The target was the Cupin 2 conserved barrel domain-containing protein from the Patescibacteria group.

Target sequence: MEKLKFPWGELIIVSTTKELSVGMDIITPGSTPDEPGTYLKKGVAIYYVIDGKGLFQNKPIKRGDLIKIKAGQKMFLKNNSRKNLKILCVYLPPYDDANIGHKNQ

Starting binder sequence: MSNKEVLKEIFEFVLADLLDRASDLDDETINKIEKKAYKIIREILKKSEDVKDPEEFLEIIEELLEKLHKLFEEIEELLEKKKKKKK

A model of the two together, with the target as the first chain:
Amino acid sequence: MEKLKFPWGELIIVSTTKELSVGMDIITPGSTPDEPGTYLKKGVAIYYVIDGKGLFQNKPIKRGDLIKIKAGQKMFLKNNSRKNLKILCVYLPPYDDANIGHKNQ
Amino acid sequence: MSNKEVLKEIFEFVLADLLDRASDLDDETINKIEKKAYKIIREILKKSEDVKDPEEFLEIIEELLEKLHKLFEEIEELLEKKKKKKK
């Protein structure tokens, strides 16, 4: 497994195939992994809350929540809690920074 | 990496977190929870056979996560029963 460290926390790359990728974001208290207005240019994703709580598009999320994301939809995570927020992220096609867009909110 | 390997990796990550949450329960109860989890992944792996469409496979991933969440809810209920015990 590959681990990447950021000011907002950590990304663990769990698996990658030609068709999809699986990663885990560990988001520290007060942090946001992406800018507001972030969206996928193509494909779909799911976010699953493994542990912790926070906000997705300013709405509360908690352990067990599963969020389906389509291309063009905003996907902004914020950890407004006091403990790490752990999100399993599945991307179809595999995650690629070039596939990430930004919109005005 | 194969579809089965992806499912096993996801399962292992979620299972580890579930069992950590269940750690305050007695060993017999933890063992029952673990057996339910392995039954879930066995059934999911079987459903994944012959699935070639990536979006169909994503639905199988969703089903795995939903079933594991139901098991998490069971753990939370058992922990809540333990907290209500008074002297």

All structures and outcomes here reflect how a computational model saw the interface, and none was measured in a lab.

## Variant 1: position 62

The replacement p.Glu62Arg changed a glutamate in the binder's third helix that lay against target Ile46, Leu66 and Lys68 and formed a salt bridge with that lysine. It was predicted to destabilize the complex severely, and the starting binder remained the working design. The variant could not be placed reliably on the target. Arginine would bring a positive charge up to Lys68, probably turning attraction into repulsion.

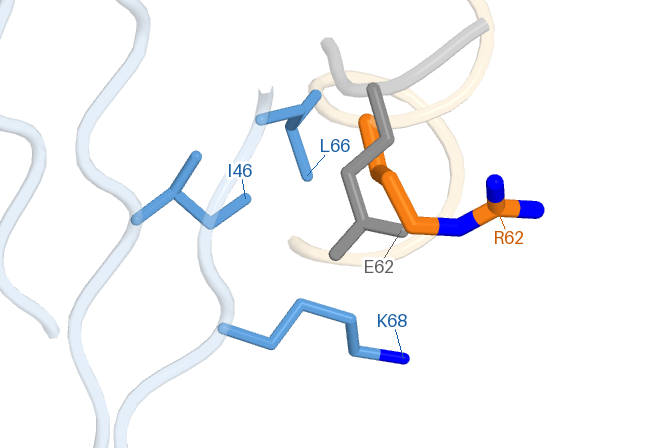
Close-up of p.Glu62Arg with target Ile46, Leu66 and Lys68, showing the old side chain in gray, the new one in orange and target residues in blue. Only one of the repeated predictions is pictured each time, with dashes for its possible hydrogen bonds; the text follows the consensus of the predictions, so the two can differ.

## Variant 2: position 69

Further along the third helix, p.His69Tyr replaced a histidine that rested on target Gly64. This was expected to hurt badly and was dropped. No trustworthy binding arrangement emerged. Glycine lets a partner come close to the backbone, so the larger tyrosine may have lacked room.

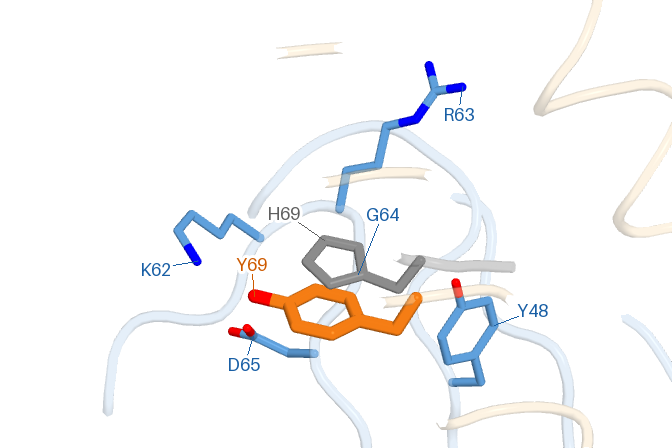
The p.His69Tyr site with target Tyr48, Lys62, Arg63, Gly64 and Asp65.

## Variant 3: positions 1 and 18

This variant combined p.Met1Tyr and p.Leu18Asp. The binder's N-terminal Met1 had touched target Ser15 and Thr17, while Leu18, in the first helix, had only grazed target Arg63. Predicted stability stayed about level, and the working design was unchanged.

Tyr1 kept only the Ser15 contact. Asp18 formed a salt bridge with target Arg63, and binder Asp17 gained one with target Lys86. Surface charge pairs compete with water, which may explain why they brought no net gain.

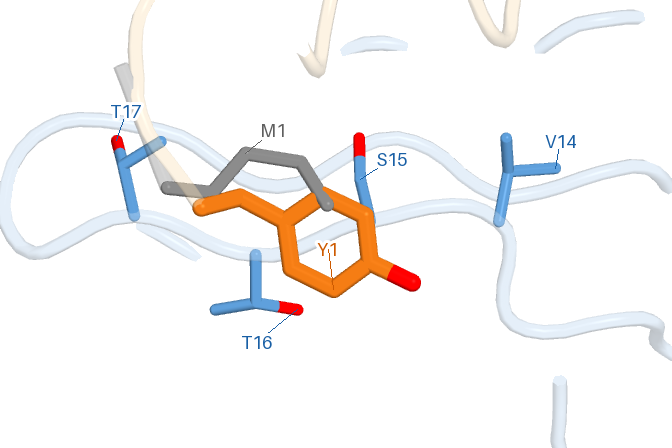
The p.Met1Tyr site with target Val14, Ser15, Thr16 and Thr17.

## Variant 4: positions 9 and 62

Here p.Glu9Asn was paired with p.Glu62Ile. Binder Glu9, in the first helix, had scarcely reached target Val14. Glu62 had contacted target Ile46 and Leu66 and paired with Lys68. Together the replacements were predicted to stabilize the complex, and this variant became the working design.

Asn9 lay against target Met1 and made hydrogen bonds to Ser15 and the backbone of Val14. Ile62 gave up Lys68 but stayed on Ile46 and Leu66. Binder Val6 also gained contact with target Ser15, and binder Glu55 with target Leu92. A short amide suits the polar groups of a strand, and isoleucine suits a hydrophobic patch, so either replacement could have been responsible.

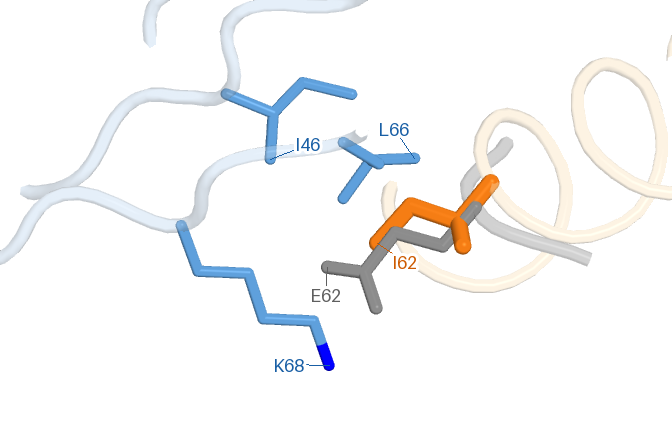
The p.Glu62Ile site with target Ile46, Leu66 and Lys68.

## Variant 5: positions 6 and 65

The replacements p.Val6Leu and p.Leu65Met altered one residue in each contacting helix. Binder Val6 had touched target Ser15, and Leu65 had sat against target Tyr48 and Leu88. The pair was expected to hurt greatly and was not kept.

Leu6 extended to target Thr17 and Val22. Met65 added target Ile50 and a backbone hydrogen bond to Tyr48, and binder His69 gained contacts with target Tyr48 and Arg63. However, binder Ile10 lost target Leu88, and Glu55 lost target Leu92. One or both longer side chains may have shifted the helices out of their fit.

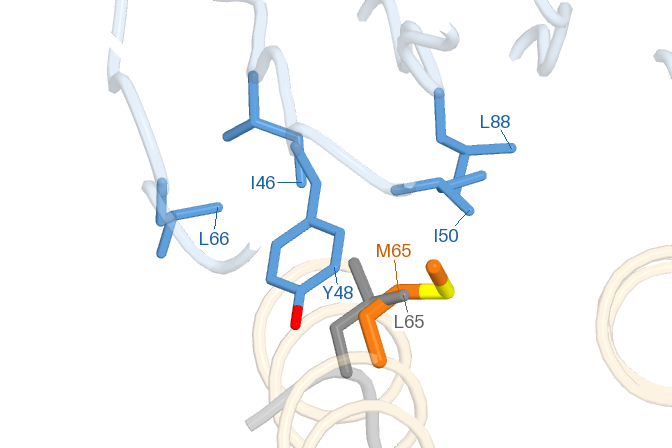
The p.Leu65Met site with target Ile46, Tyr48, Ile50, Leu66 and Leu88.

## Variant 6: position 78

Late in the binder's third helix, p.Leu78Glu replaced a leucine with no lasting target contact. It was expected neither to help nor to hurt, and the working design stood. Binder Leu65 picked up target Leu66, but Glu78 itself stayed clear of the interface, which probably explained the tolerance for a charge there.

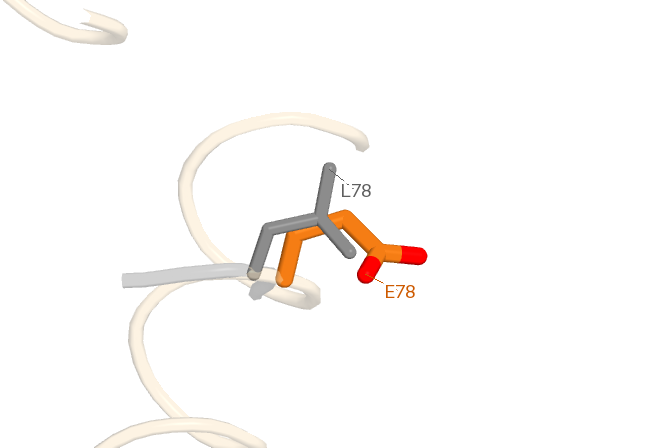
The p.Leu78Glu site, with no target residue near enough to draw.

## Variant 7: positions 21 and 55

This variant carried p.Arg21Trp, at a first-helix position without steady target contact, and p.Glu55Gln, at a third-helix position touching target Leu92. The predicted complex was about as stable as before, so neither was adopted. Trp21 reached target Arg63, and Gln55 stayed on Leu92. A contact with a flexible arginine may be worth little, and touching a leucine requires no charge.

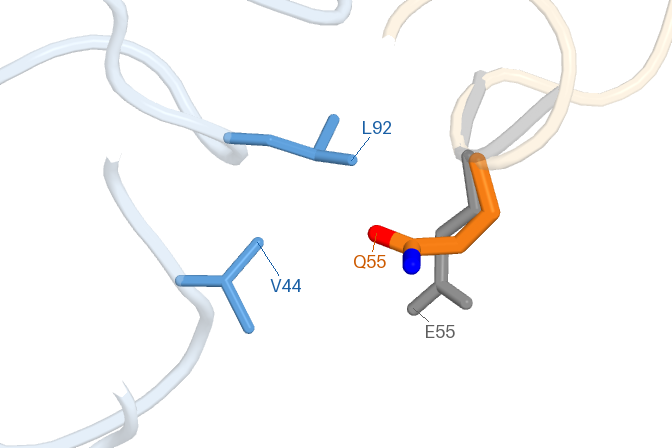
The p.Glu55Gln site with target Val44 and Leu92.

## Variant 8: position 2

In the binder's N-terminal loop, p.Ser2Thr changed a residue that did not regularly meet the target. No appreciable effect was predicted, and serine stayed. Thr2 made no lasting contact either, so its extra methyl group presumably had nothing to engage.

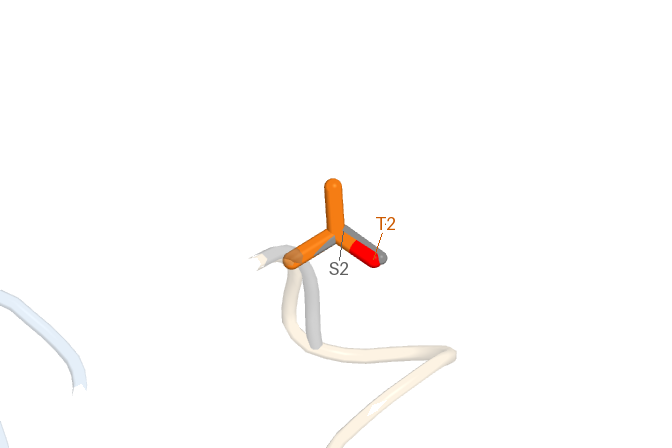
The p.Ser2Thr site, with no target residue within drawing range.

## Variant 9: position 65

With p.Leu65Gly, the binder lost the side chain that had rested on target Tyr48 and Leu88. A large destabilization of the complex was predicted, and leucine was retained. The model found no dependable placement for this variant. Glycine would leave a hydrophobic surface uncovered and also tends to weaken helices, and both effects may have contributed.

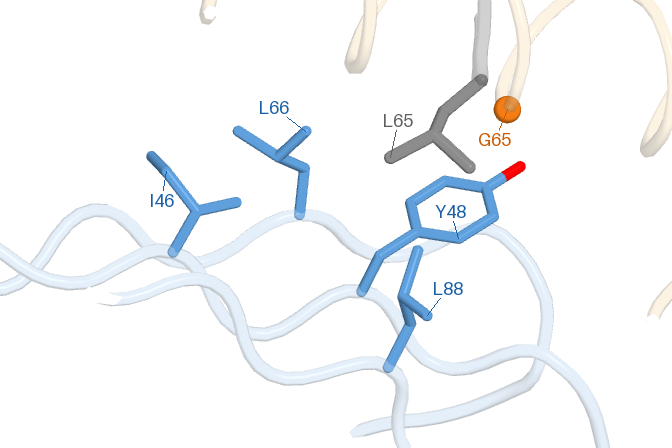
The p.Leu65Gly site with target Ile46, Tyr48, Leu66 and Leu88.

## Variant 10: positions 10 and 72

Here p.Ile10Met accompanied p.Phe72Asp. Binder Ile10 had contacted target Val22 and Leu88 from the first helix, and Phe72 had leaned on target Arg63 from the third. The expected effect was roughly neutral, leaving the working design in place.

Met10 preserved both hydrophobic contacts, and Asp72 formed a salt bridge with Arg63. Binder Arg21 and Leu65 gained target Arg63 and Leu66, respectively, while Glu55 lost target Leu92. Arginine can pair with either an aromatic ring or a carboxylate, so the exchange may have been an even one.

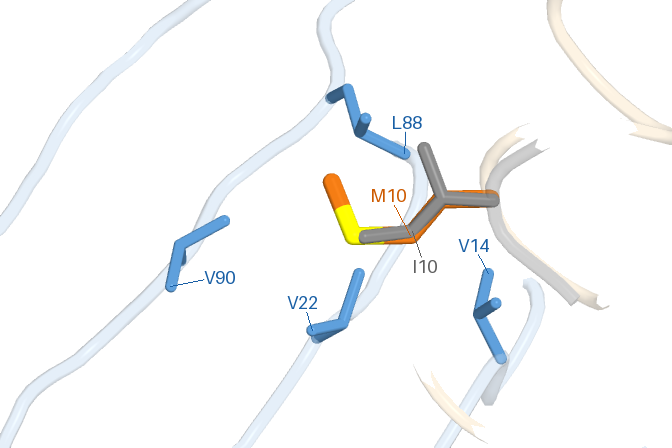
The p.Ile10Met site with target Val14, Val22, Leu88 and Val90.

## Variant 11: position 13

In the binder's first helix, p.Phe13Val shrank a residue that had touched target Met1, Ile12, Val14 and Met24. This was expected to help, and the variant became the working design, with Asn9 and Ile62 carried along.

Val13 kept Met1, Val14 and Met24 and lost Ile12, so the contacts alone did not explain the gain. A compact hydrophobic side chain may have let the helix settle more comfortably than the ring did.

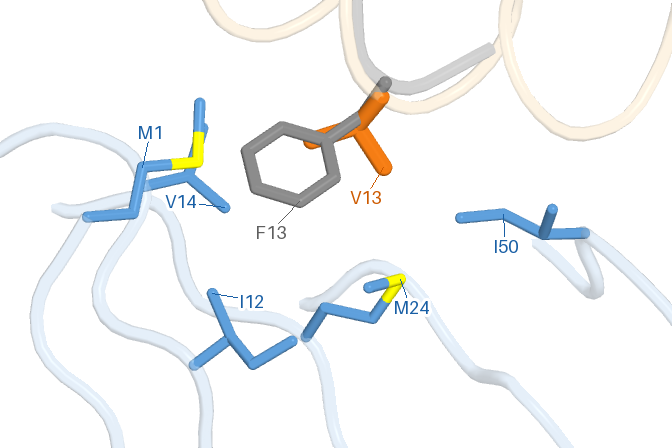
The p.Phe13Val site with target Met1, Ile12, Val14, Met24 and Ile50.

## Variant 12: positions 65 and 72

The replacement p.Leu65Met returned, now with p.Phe72Met. Binder Leu65 had touched target Tyr48 and Leu88, and Phe72 target Arg63. Little change in stability was predicted, and neither was kept.

Both methionines preserved those contacts, and Met65 added target Ile50. Binder Asp17 left target Ile50 and Arg63 for a salt bridge with Lys86. Binder Asn9 also settled against target Val14, and Arg21 came near the like charge of target Arg63. The tolerance of Met65 pointed to Leu6 as the likelier problem in variant 5, although the working designs differed.

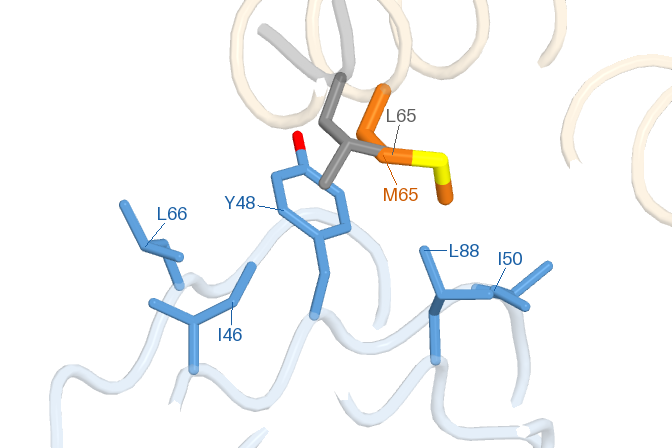
The p.Leu65Met site beside target Ile46, Tyr48, Ile50, Leu66 and Leu88.

## Variant 13: position 56

The replacement p.Glu56Gln removed a charge from a third-helix binder residue with no steady target contact. The prediction was essentially unchanged, as was the working design. Gln56 also stayed off the target, suggesting that this charge mattered little to the interface.

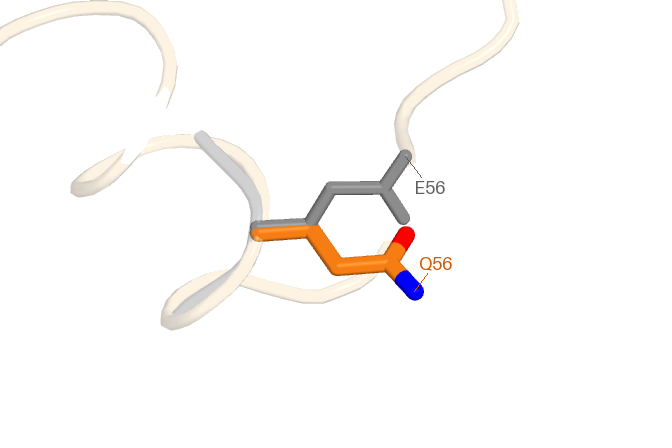
The p.Glu56Gln site, with no target residue close enough to show.

## Variant 14: positions 21 and 72

This variant joined p.Arg21Ser with p.Phe72Gln. Binder Arg21 had lacked a regular partner, while Phe72 had rested on target Arg63. The pair was expected to make little difference and was set aside. Ser21 just brushed Arg63, Gln72 maintained contact with it, and binder Val13 lost target Val14. The area around Arg63 again appeared to accept varied chemistry.

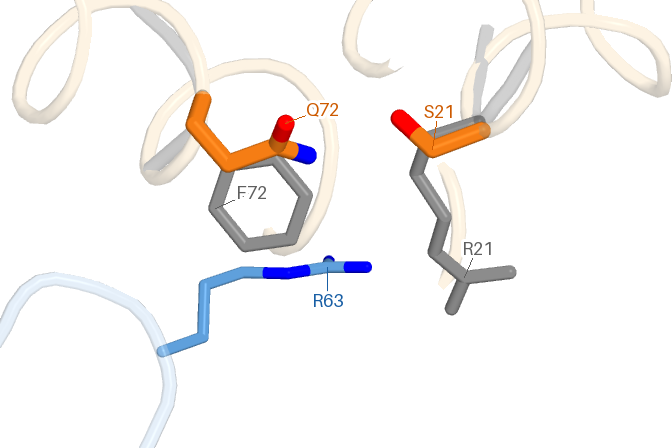
The p.Phe72Gln and p.Arg21Ser sites with target Arg63.

## Variant 15: positions 6 and 65

The replacements p.Val6Thr and p.Leu65Glu put polar side chains where binder Val6 had touched target Ser15 and Leu65 had touched target Tyr48 and Leu88. They were predicted to destabilize the complex strongly and were discarded.

Thr6 made a hydrogen bond to Ser15, while binder Asn9 lost its own bond to that serine. Glu65 kept Tyr48 but lost Leu88. Elsewhere, binder Asp17 paired with target Lys86, Ile61 reached target Leu20, and Arg21 approached the positive target Arg63. Burying a carboxylate on a hydrophobic surface was a likely cost, though the disturbed hydrogen bonding may have added to it.

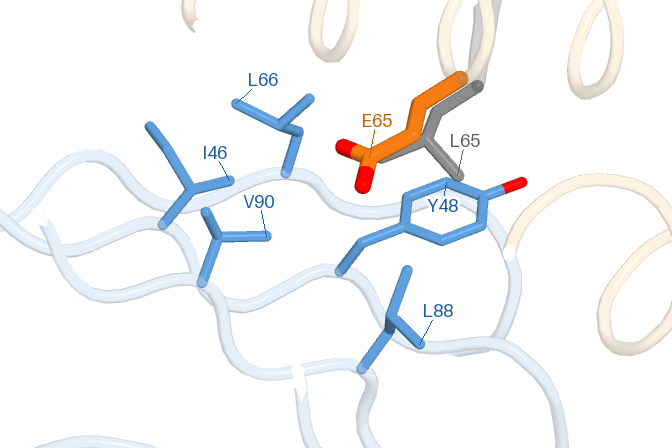
The p.Leu65Glu site with target Ile46, Tyr48, Leu66, Leu88 and Val90.

## Variant 16: positions 52 and 57

Here p.Lys52Gln changed a binder loop residue without lasting target contact, and p.Phe57Trp enlarged a third-helix ring that lay on target Leu20. The combination was expected to hurt, so the working design was retained.

Gln52 remained away from the target and Trp57 still met Leu20, but binder Pro54 lost target Glu19. The bulkier ring may have nudged the start of the helix away from that target loop, although it was not tried alone.

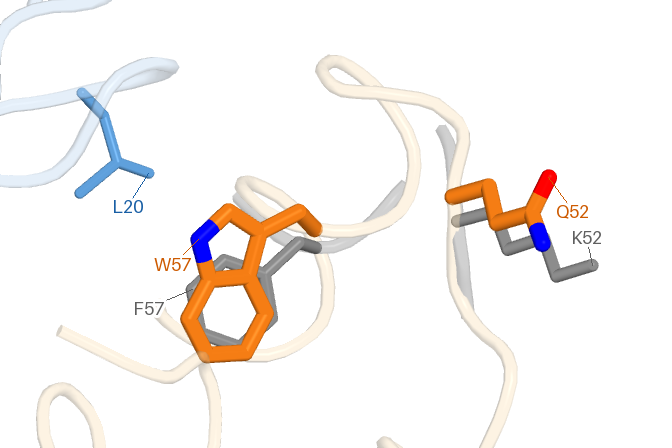
The p.Phe57Trp and p.Lys52Gln sites with target Leu20.

## Variant 17: position 82

Near the binder's C terminus, p.Lys82Leu replaced a lysine that had no regular partner on the target. Predicted stability held steady, and lysine stayed. Leu82 found no partner either, probably lying too far away for its hydrophobicity to matter.

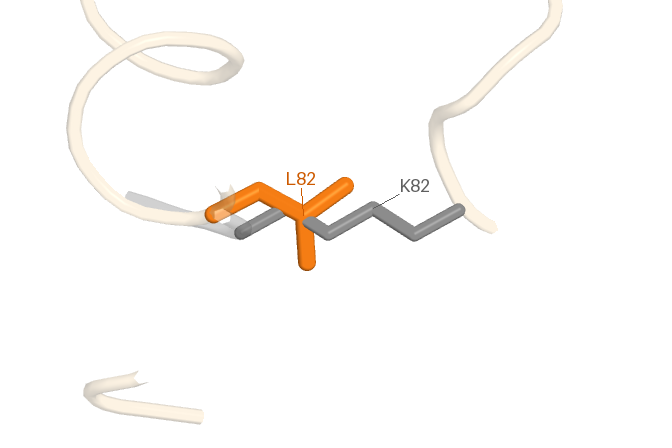
The p.Lys82Leu site, with no target residue nearby to draw.

## Variant 18: positions 54 and 59

Early in the binder's third helix, p.Pro54Asn was combined with p.Glu59Gln. Pro54 had touched target Glu19 and Leu92, and Glu59 had only skimmed target Lys68. The variant was predicted to be about as stable as the working design and did not displace it. Asn54 kept both contacts, while Gln59 had no steady one. Neither the proline ring nor the marginal lysine contact seemed essential.

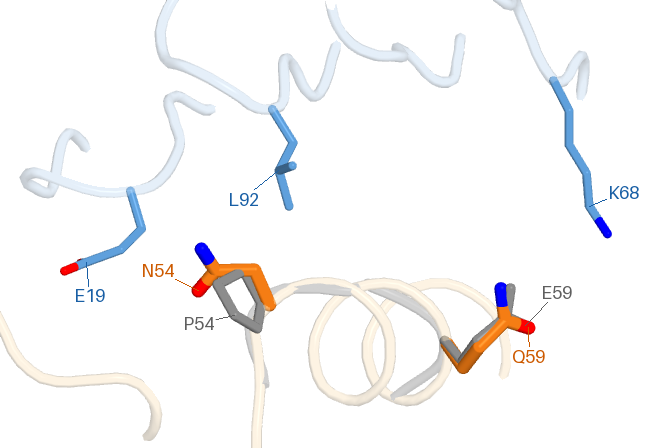
The p.Pro54Asn and p.Glu59Gln sites with target Glu19, Lys68 and Leu92.

## The resulting design

The best design overall was variant 11, carrying p.Glu9Asn, p.Phe13Val and p.Glu62Ile. Its interface was modelled with confidence, and it was predicted to form a much more stable complex than the starting binder.

Final binder sequence: MSNKEVLKNIFEVVLADLLDRASDLDDETINKIEKKAYKIIREILKKSEDVKDPEEFLEIIIELLEKLHKLFEEIEELLEKKKKKKK

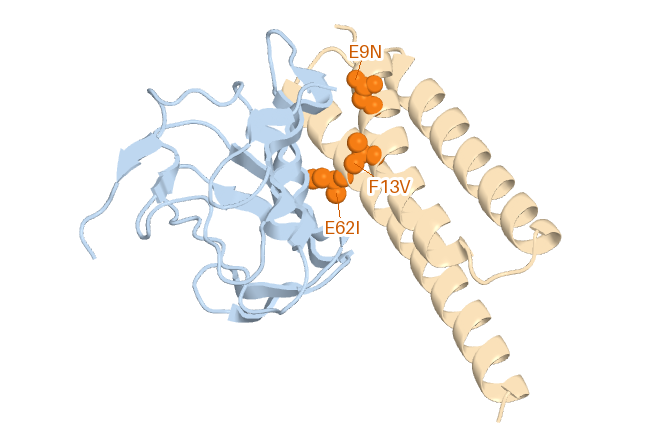
The whole final complex, with the target in pale blue, the binder in pale orange and the side chains that differ from the start as orange spheres.

## What the predictions favored for this target

The predictions favored two helices laying hydrophobic side chains across the target's strands. In the binder's third helix, Leu65 covered target Tyr48 and Leu88, and methionine was tolerated there in one pairing. Binder Ile62 covered target Ile46 and Leu66, and Phe57 met target Leu20. Binder Leu58 on target Ile46 and Val90, and Ile61 on Val90, completed this face but were never varied.

In the first helix, valine was preferred to phenylalanine at position 13, against target Met1, Val14 and Met24. Isoleucine or methionine served at position 10, against target Val22 and Leu88. Binder Asn9 supplied hydrogen bonds to target Ser15 and the Val14 backbone, though its predicted benefit was never separated from that of Ile62.

The clearest things to avoid in the binder were arginine at 62, facing target Lys68, tyrosine in place of His69, over target Gly64, and glycine at 65. Glutamate at 65, leucine or threonine in place of Val6, and tryptophan at 57 were also suspect, each on the evidence of a paired replacement. New contacts with target Arg63 and changes away from the interface brought no predicted gain. Overall, the predictions favored well-fitting hydrophobic side chains of moderate size on the strands, with a short polar one beside target Ser15.